Antibody swaps against an EfeO-type cupredoxin-like domain

A phenylalanine, set in a loop between an isoleucine and a cysteine, is the only phenylalanine in this binding site, and both antibody chains meet around it. The target is an EfeO-type cupredoxin-like domain-containing protein from a mine drainage metagenome. Every structure and outcome here comes from computation, and none from experiment.

Target sequence: MKRTLTTFIATLALVALGAGARPAGAAGVTNEVAAAGATSIVASSDGKFTPSTIVMHVGKTTTLHLTSSGGVHGLVSNRLHIPLTRIQPGKTVNVAVTPTKAGTYVLPCAIFCGLNHANMKLTVIVKQ

Starting antibody Fv: VH: EVQLQQSGTVLARPGASVKMSCKASGYTFTDYEMHWVKQRPGQGLEWIGTIDPKIDKASYNQKFKGKAKLTAVTSASTAYMEVSSLTNEDSAVYYCTRLGYADDDGTDYWGQGTSVTVSS VL: DVLMTQTPLSLPVSLGDQASISCRSSQSFLYSNGDSVLEWYLQKPGQSPKLLIYKGSDRASGVPDRFSGSGSGTDFTLKISRVEAEDLGVYYCFQYVRTLTFGGGTKLEIK

This is the structural model for those sequences.
Amino acid sequence: MKRTLTTFIATLALVALGAGARPAGAAGVTNEVAAAGATSIVASSDGKFTPSTIVMHVGKTTTLHLTSSGGVHGLVSNRLHIPLTRIQPGKTVNVAVTPTKAGTYVLPCAIFCGLNHANMKLTVIVKQ
Amino acid sequence: EVQLQQSGTVLARPGASVKMSCKASGYTFTDYEMHWVKQRPGQGLEWIGTIDPKIDKASYNQKFKGKAKLTAVTSASTAYMEVSSLTNEDSAVYYCTRLGYADDDGTDYWGQGTSVTVSS
Amino acid sequence: DVLMTQTPLSLPVSLGDQASISCRSSQSFLYSNGDSVLEWYLQKPGQSPKLLIYKGSDRASGVPDRFSGSGSGTDFTLKISRVEAEDLGVYYCFQYVRTLTFGGGTKLEIK
């Protein structure tokens, strides 16, 4: 009998398998801007953004999904038009960013977050 | 409901140390930093330092390095401050607080204050 | 480090008066959307301090609309349109960008 097997198993997966929207947190957060233009970033008590480097493109909007795994943190950039944005535990904050100039932008944590505050930064690489 | 309950009034001698506590309830203690603030009689508010209870590490106002020591015990949801080598200048009310900037909705929490009097 | 200078140090008023309290920072807090890292706290006699204004102009929960905060950059103002007895106490401005800094305080008191 012939009908069988292949398929599955495929199982939906693929085509999906990939069927369905990719979870924001699972998508290649360091190297990839999702098709919907979203990137998840976690700020942590040890004074890090994860990922600590992200890539954007001139004229394309990327929505940052910002969360904290501990402590209160912040982002701001006049040059990238990112408003002063508080990142606190238990909430997701969304910021849409449309860069106008290529370059490398280093964003220090904008809100006092304790011992590692001085070294906490997010690097945004904007390509054409 | 969030509450910060501080330990009681302390009378101390010069040269001694005092250790005071701030017990937190109503939120996940390790999610937020705890700040300590000094107020001498008739004077303003002065930030002493900040403890991150998730990693049990503190940062200090330079003026208070070596004078104050901040620690936290996560299993008890309690922050501690020890003030050493007491002098008359250490007589003050000491507050623990989760300051307003920690919440985007304009909410702050303060302990009731611990009064410390240093007398010879 | 950021210095926060408040004026006046003492502000005697009659009940029903308008009151205006100034805070000047040694560094600018001007951001692209006009947001501020400036807060105002009120400490009533015998009480712990309590948040009054956050983000430079937003009133904390339960704060009446006779309180208004304004300003940006280095200059900030708290106004009370009609002073009531429960408004008496010491007002502190506060910033949280690099370190945590309170202003020296302004005592609002009855003439």

Numbering runs sequentially along each chain, making that phenylalanine target F112. Each mutant is made from, and compared with, the best design so far, called the working design.

What does heavy-chain D103H do to a CDR-H3 aspartate that hydrogen-bonds to target Q88? The mutant is a much poorer predicted binder. It has no reliable pose, so the cause is uncertain, but a bulkier, mostly neutral ring may be unable to reproduce the carboxylate's bond.

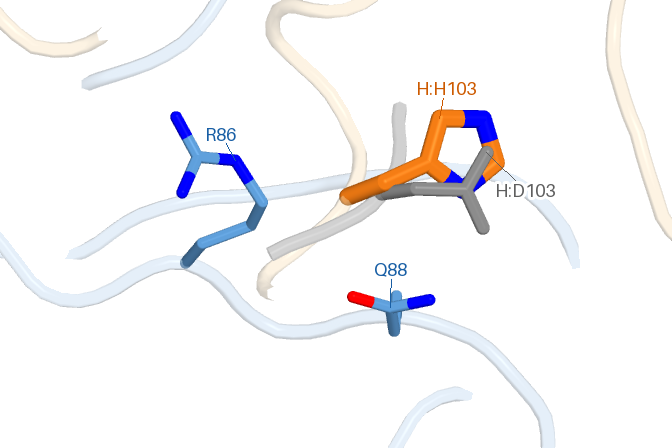
Heavy-chain D103H laid onto the earlier pose near target R86 and Q88, with the old side chain gray, the new one orange and target residues blue. Each close-up shows one of several predicted models, with close polar atoms joined by dashes; the text counts only contacts that most of the models share.

In CDR-L3, light-chain Y96 hydrogen-bonds to target R86, rests against I111 and makes a backbone bond with F112. How does Y96K fare? It yields a far poorer predicted binder, with no convincing placement. Lysine removes the ring and brings positive charge toward an arginine, and either could be costly.

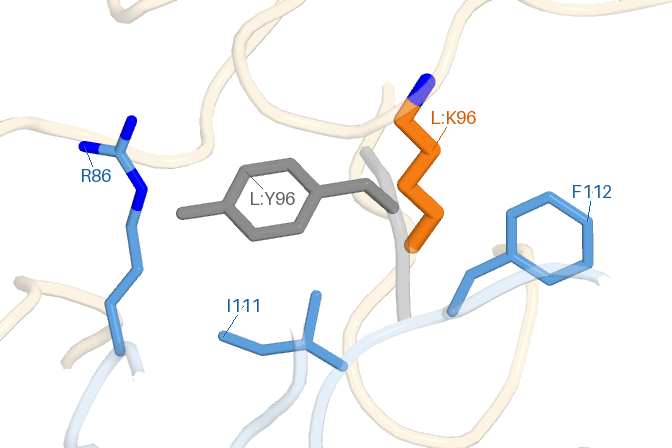
Light-chain Y96K with target R86, I111 and F112.

Heavy-chain E33, in CDR-H1, lies against target C113 and hydrogen-bonds to the G114 backbone. What follows from E33N? This is a better predicted binder and becomes the working design. N33 bonds to the C113 backbone, and heavy-chain Y101 gains a bond to the F112 backbone. A shorter, neutral amide probably suits this uncharged loop and lets it settle closer.

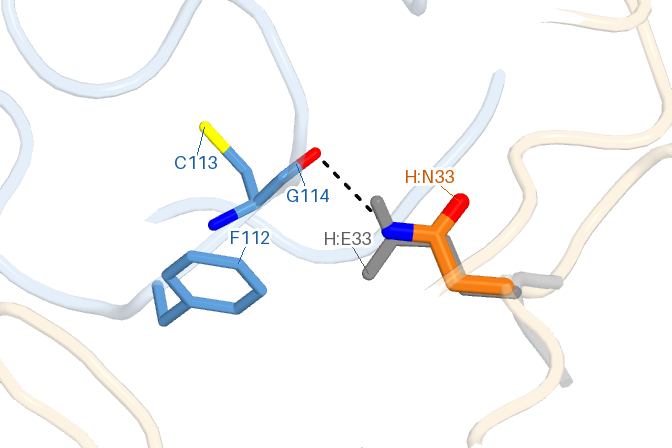
Heavy-chain E33N beside target F112, C113 and G114.

What happens when light-chain Y31L replaces the CDR-L1 tyrosine that leans on target V76? A much poorer predicted binder results, and its position cannot be modelled with confidence. Leucine is hydrophobic too, so the tyrosine's reach or flat shape may be what counts.

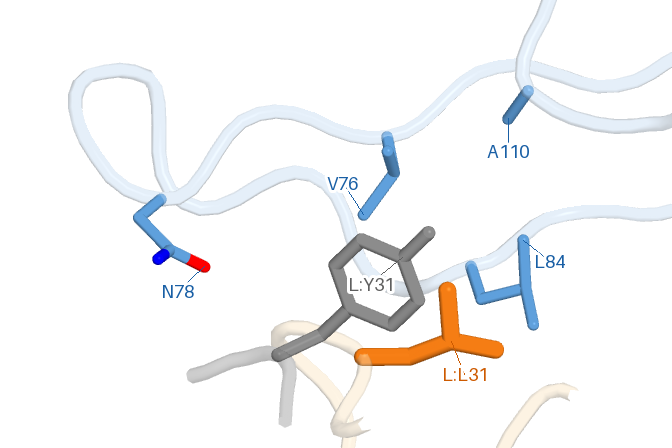
Light-chain Y31L laid onto the earlier pose, with target V76, N78, L84 and A110.

Light-chain S36, also in CDR-L1, has no lasting contact with the target. What is the effect of S36A? The mutant is a comparable predicted binder, and the working design keeps its serine. Alanine makes no consistent contact either, which probably explains the indifference.

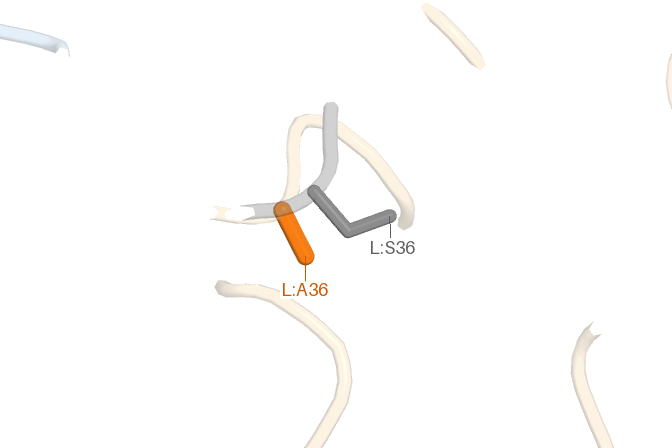
Light-chain S36A, with no target residue near enough to draw.

Heavy-chain Y101, in CDR-H3, packs against target I111, bonds to the F112 backbone and uses its own backbone to bond with R86. Where does Y101Q lead? It gives a far poorer predicted binder. Glutamine touches V72 instead. Heavy-chain G100 takes up a backbone bond to R86 and D104 meets K91, while A102 and D104 lose their backbone bonds to Q88. The ring seems to hold this loop in register.

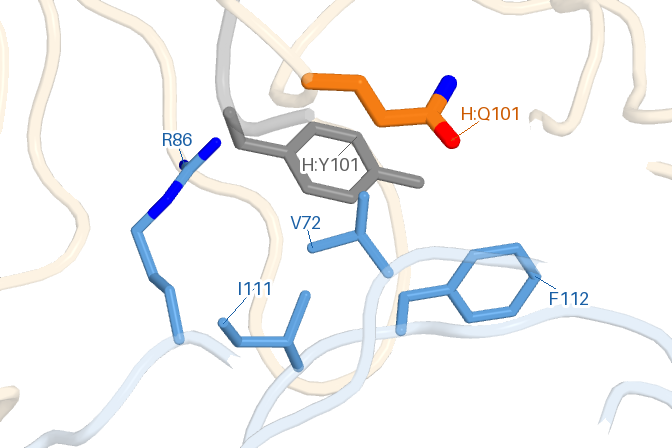
Heavy-chain Y101Q among target V72, R86, I111 and F112.

How does light-chain Y96R behave in place of the tyrosine that contacts target R86, I111 and F112? It is a much poorer predicted binder, without a dependable pose. Arginine's flat, hydrogen-bonding tip appears to be no substitute for an uncharged ring.

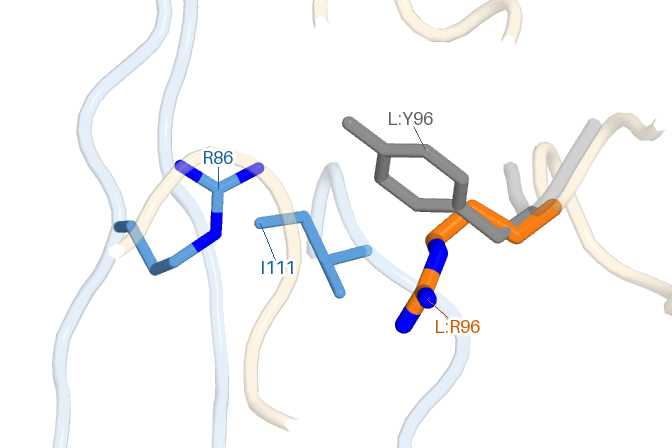
Light-chain Y96R laid onto the earlier pose beside target R86 and I111.

What about heavy-chain Y101N, which exchanges the other tyrosine touching those same target residues for a short amide? This one is a far poorer predicted binder, and no trustworthy complex emerges. Like glutamine, asparagine can hydrogen-bond but probably lacks the surface to cover I111.

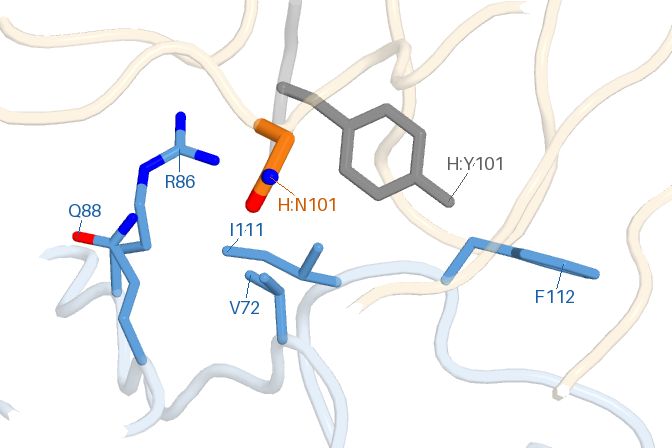
Heavy-chain Y101N with target V72, R86, Q88, I111 and F112.

What does light-chain Y31T make of the tyrosine's place against target V76? The swap produces a poorer predicted binder. The pose shifts: threonine meets L84 and R86, light-chain S32 bonds to L84 and T85, and heavy-chain Y101 packs against F112. Meanwhile, heavy-chain D31 loses G71 and P89, and Y32 loses V72. Taken with the leucine result, this suggests that the large ring helps position the whole antibody.

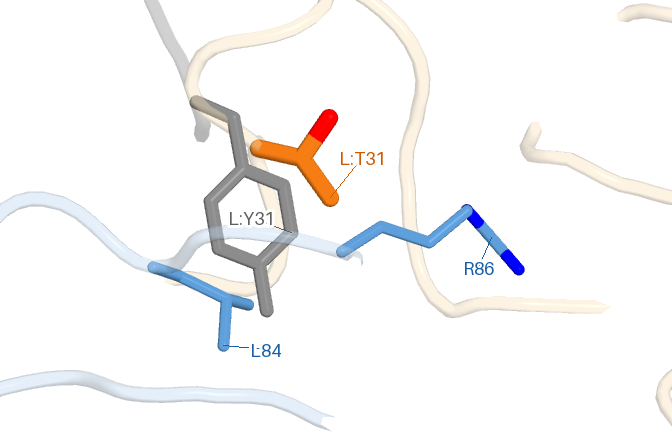
Light-chain Y31T near target L84 and R86, with the old binder laid onto the new pose.

Heavy-chain D52, in CDR-H2, hydrogen-bonds to target S45. What comes of D52Y? The mutant is a poorer predicted binder. Tyrosine bonds to the backbones of C113 and G114 and lies against C113 and L115, and contacts with Q88 and R86 appear elsewhere. However, heavy-chain N33 loses its C113 bond, T50 loses F112 and Y32 loses V72. The ring probably crowds out more useful contacts than it adds.

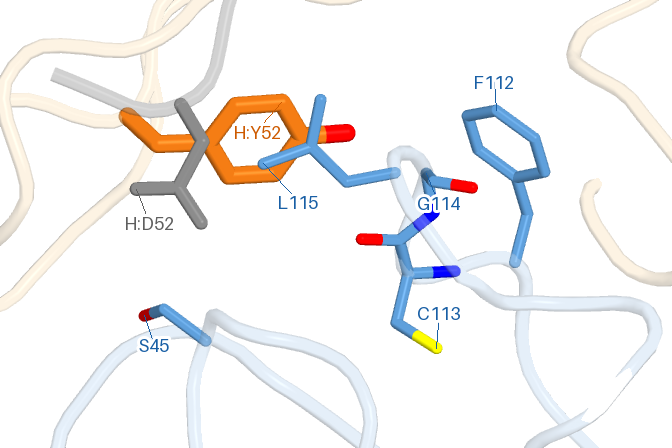
Heavy-chain D52Y with target S45, F112, C113, G114 and L115.

What does light-chain L100K change, given that this CDR-L3 leucine presses against target F112? It makes a much poorer predicted binder whose docking is uncertain. A charged amine is likely a bad exchange for a nonpolar wall beside the phenyl ring.

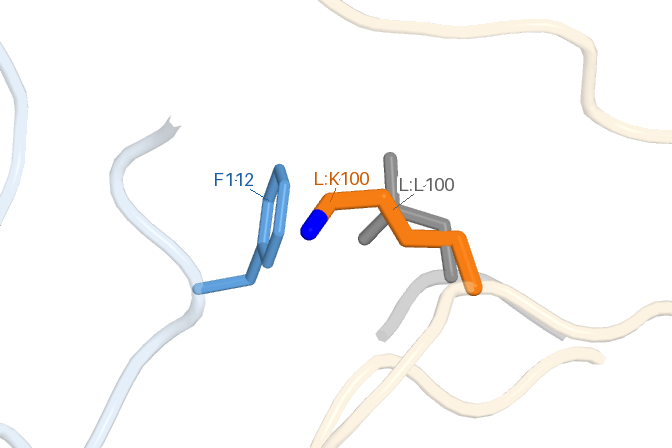
Light-chain L100K laid onto the earlier pose next to target F112.

Heavy-chain T50 touches target F112 from CDR-H2. How does T50K turn out? Here the result is a far poorer predicted binder with no settled pose. The space may be too tight for lysine, and too enclosed for its charge.

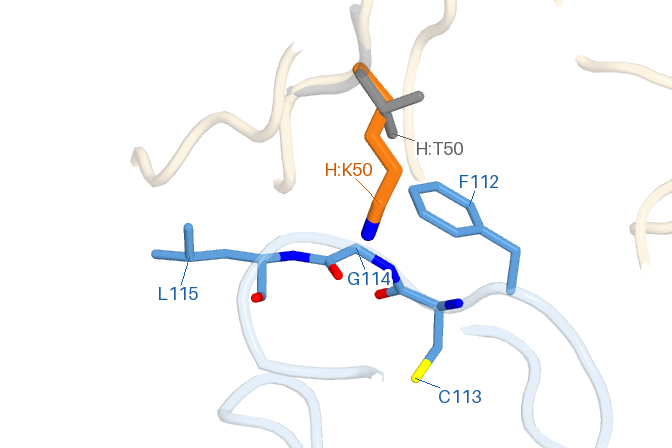
Heavy-chain T50K laid onto the earlier pose, with target F112, C113, G114 and L115.

What if light-chain Y96E puts an acid where the tyrosine meets target R86, I111 and F112? This is a much poorer predicted binder, again with no reliable placement. Glutamate could in principle pair with R86, but since both signs of charge fare badly, losing the neutral ring is the likelier shared cause.

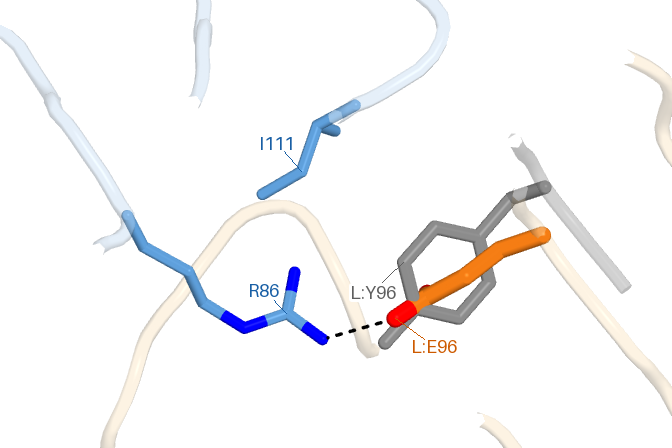
Light-chain Y96E beside target R86 and I111.

Light-chain V97, in CDR-L3, hydrogen-bonds through its backbone to target H117. What does V97L bring? A better predicted binder emerges and takes over as the working design, keeping E33N. Leucine retains the H117 bond, reaches A110 and adds a backbone bond with F112. Light-chain V37 gains contact with L84, though heavy-chain A102 loses its Q88 bond. The longer side chain plausibly fills a small nonpolar gap.

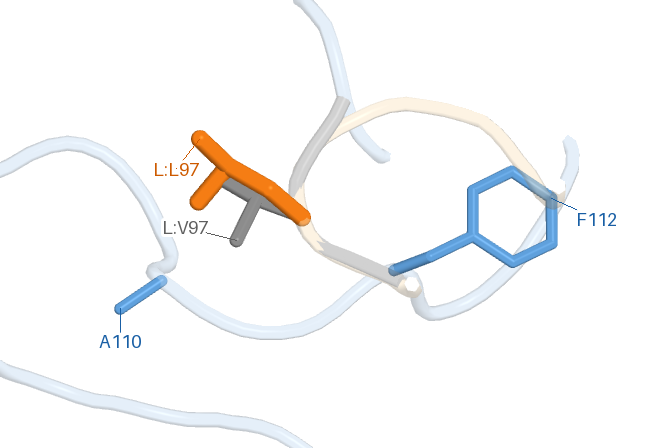
Light-chain V97L with target A110 and F112.

Heavy-chain D31, in CDR-H1, shares a backbone bond with target G71 and rests on P89. How does D31S compare? It is a poorer predicted binder. Serine keeps both contacts, while light-chain L97 loses its backbone bond with F112. The local contacts do not explain the drop.

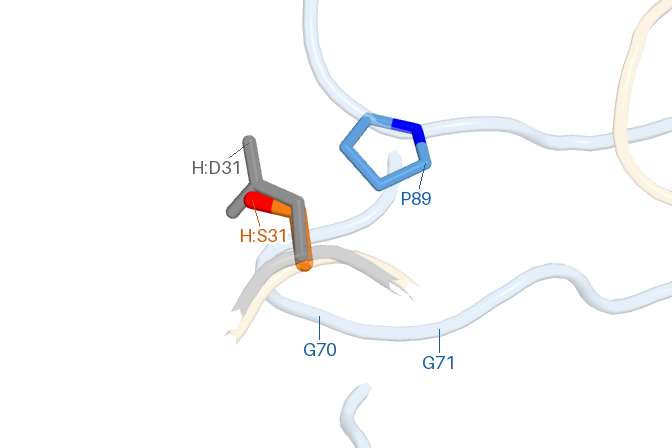
Heavy-chain D31S near target G70, G71 and P89.

What does heavy-chain D52S do at the aspartate that bonds to target S45? The mutant is a better predicted binder and becomes the working design. Serine only grazes S45, and heavy-chain S59 loses contact with L115, so added contacts cannot account for the gain. Shedding bulk or charge may ease the fit, consistent with tyrosine faring worse here.

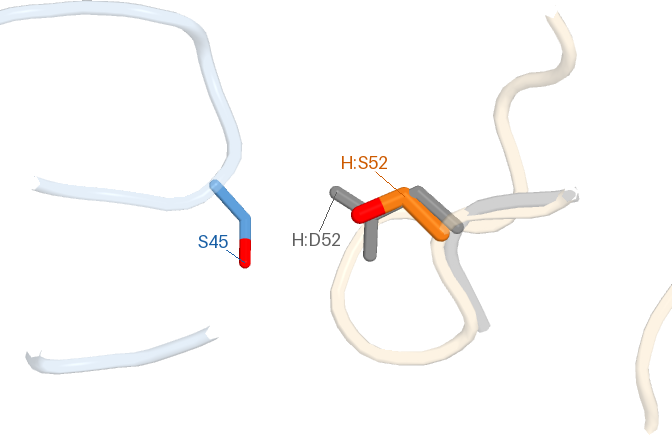
Heavy-chain D52S beside target S45.

The best design overall carries heavy-chain E33N+D52S and light-chain V97L. It is a far better predicted binder than the start, with a confidently modelled interface.

Final Fv: VH: EVQLQQSGTVLARPGASVKMSCKASGYTFTDYNMHWVKQRPGQGLEWIGTISPKIDKASYNQKFKGKAKLTAVTSASTAYMEVSSLTNEDSAVYYCTRLGYADDDGTDYWGQGTSVTVSS VL: DVLMTQTPLSLPVSLGDQASISCRSSQSFLYSNGDSVLEWYLQKPGQSPKLLIYKGSDRASGVPDRFSGSGSGTDFTLKISRVEAEDLGVYYCFQYLRTLTFGGGTKLEIK

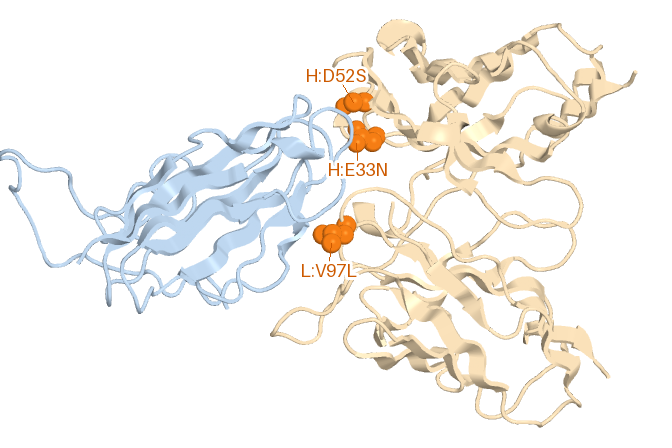
The whole final complex, target pale blue and binder pale orange, with side chains that differ from the start as orange spheres.

The predictions favor a snug, uncharged enclosure for target F112, formed by heavy-chain W47 and T50 and light-chain L100, with leucine at light-chain 97 reaching A110. They favor tyrosines at light-chain 96 and heavy-chain 101, where ring packing on I111 accompanies hydrogen bonds to R86 and F112, and at light-chain 31, against V76 and L84. On the heavy chain, they prefer asparagine at 33 for the C113 backbone, a small neutral side chain at 52, aspartate at 103 for Q88 and, for less clear reasons, aspartate at 31. They disfavor lysine beside F112, charge at light-chain 96, smaller replacements for the other two tyrosines, and a bulky ring at heavy-chain 52.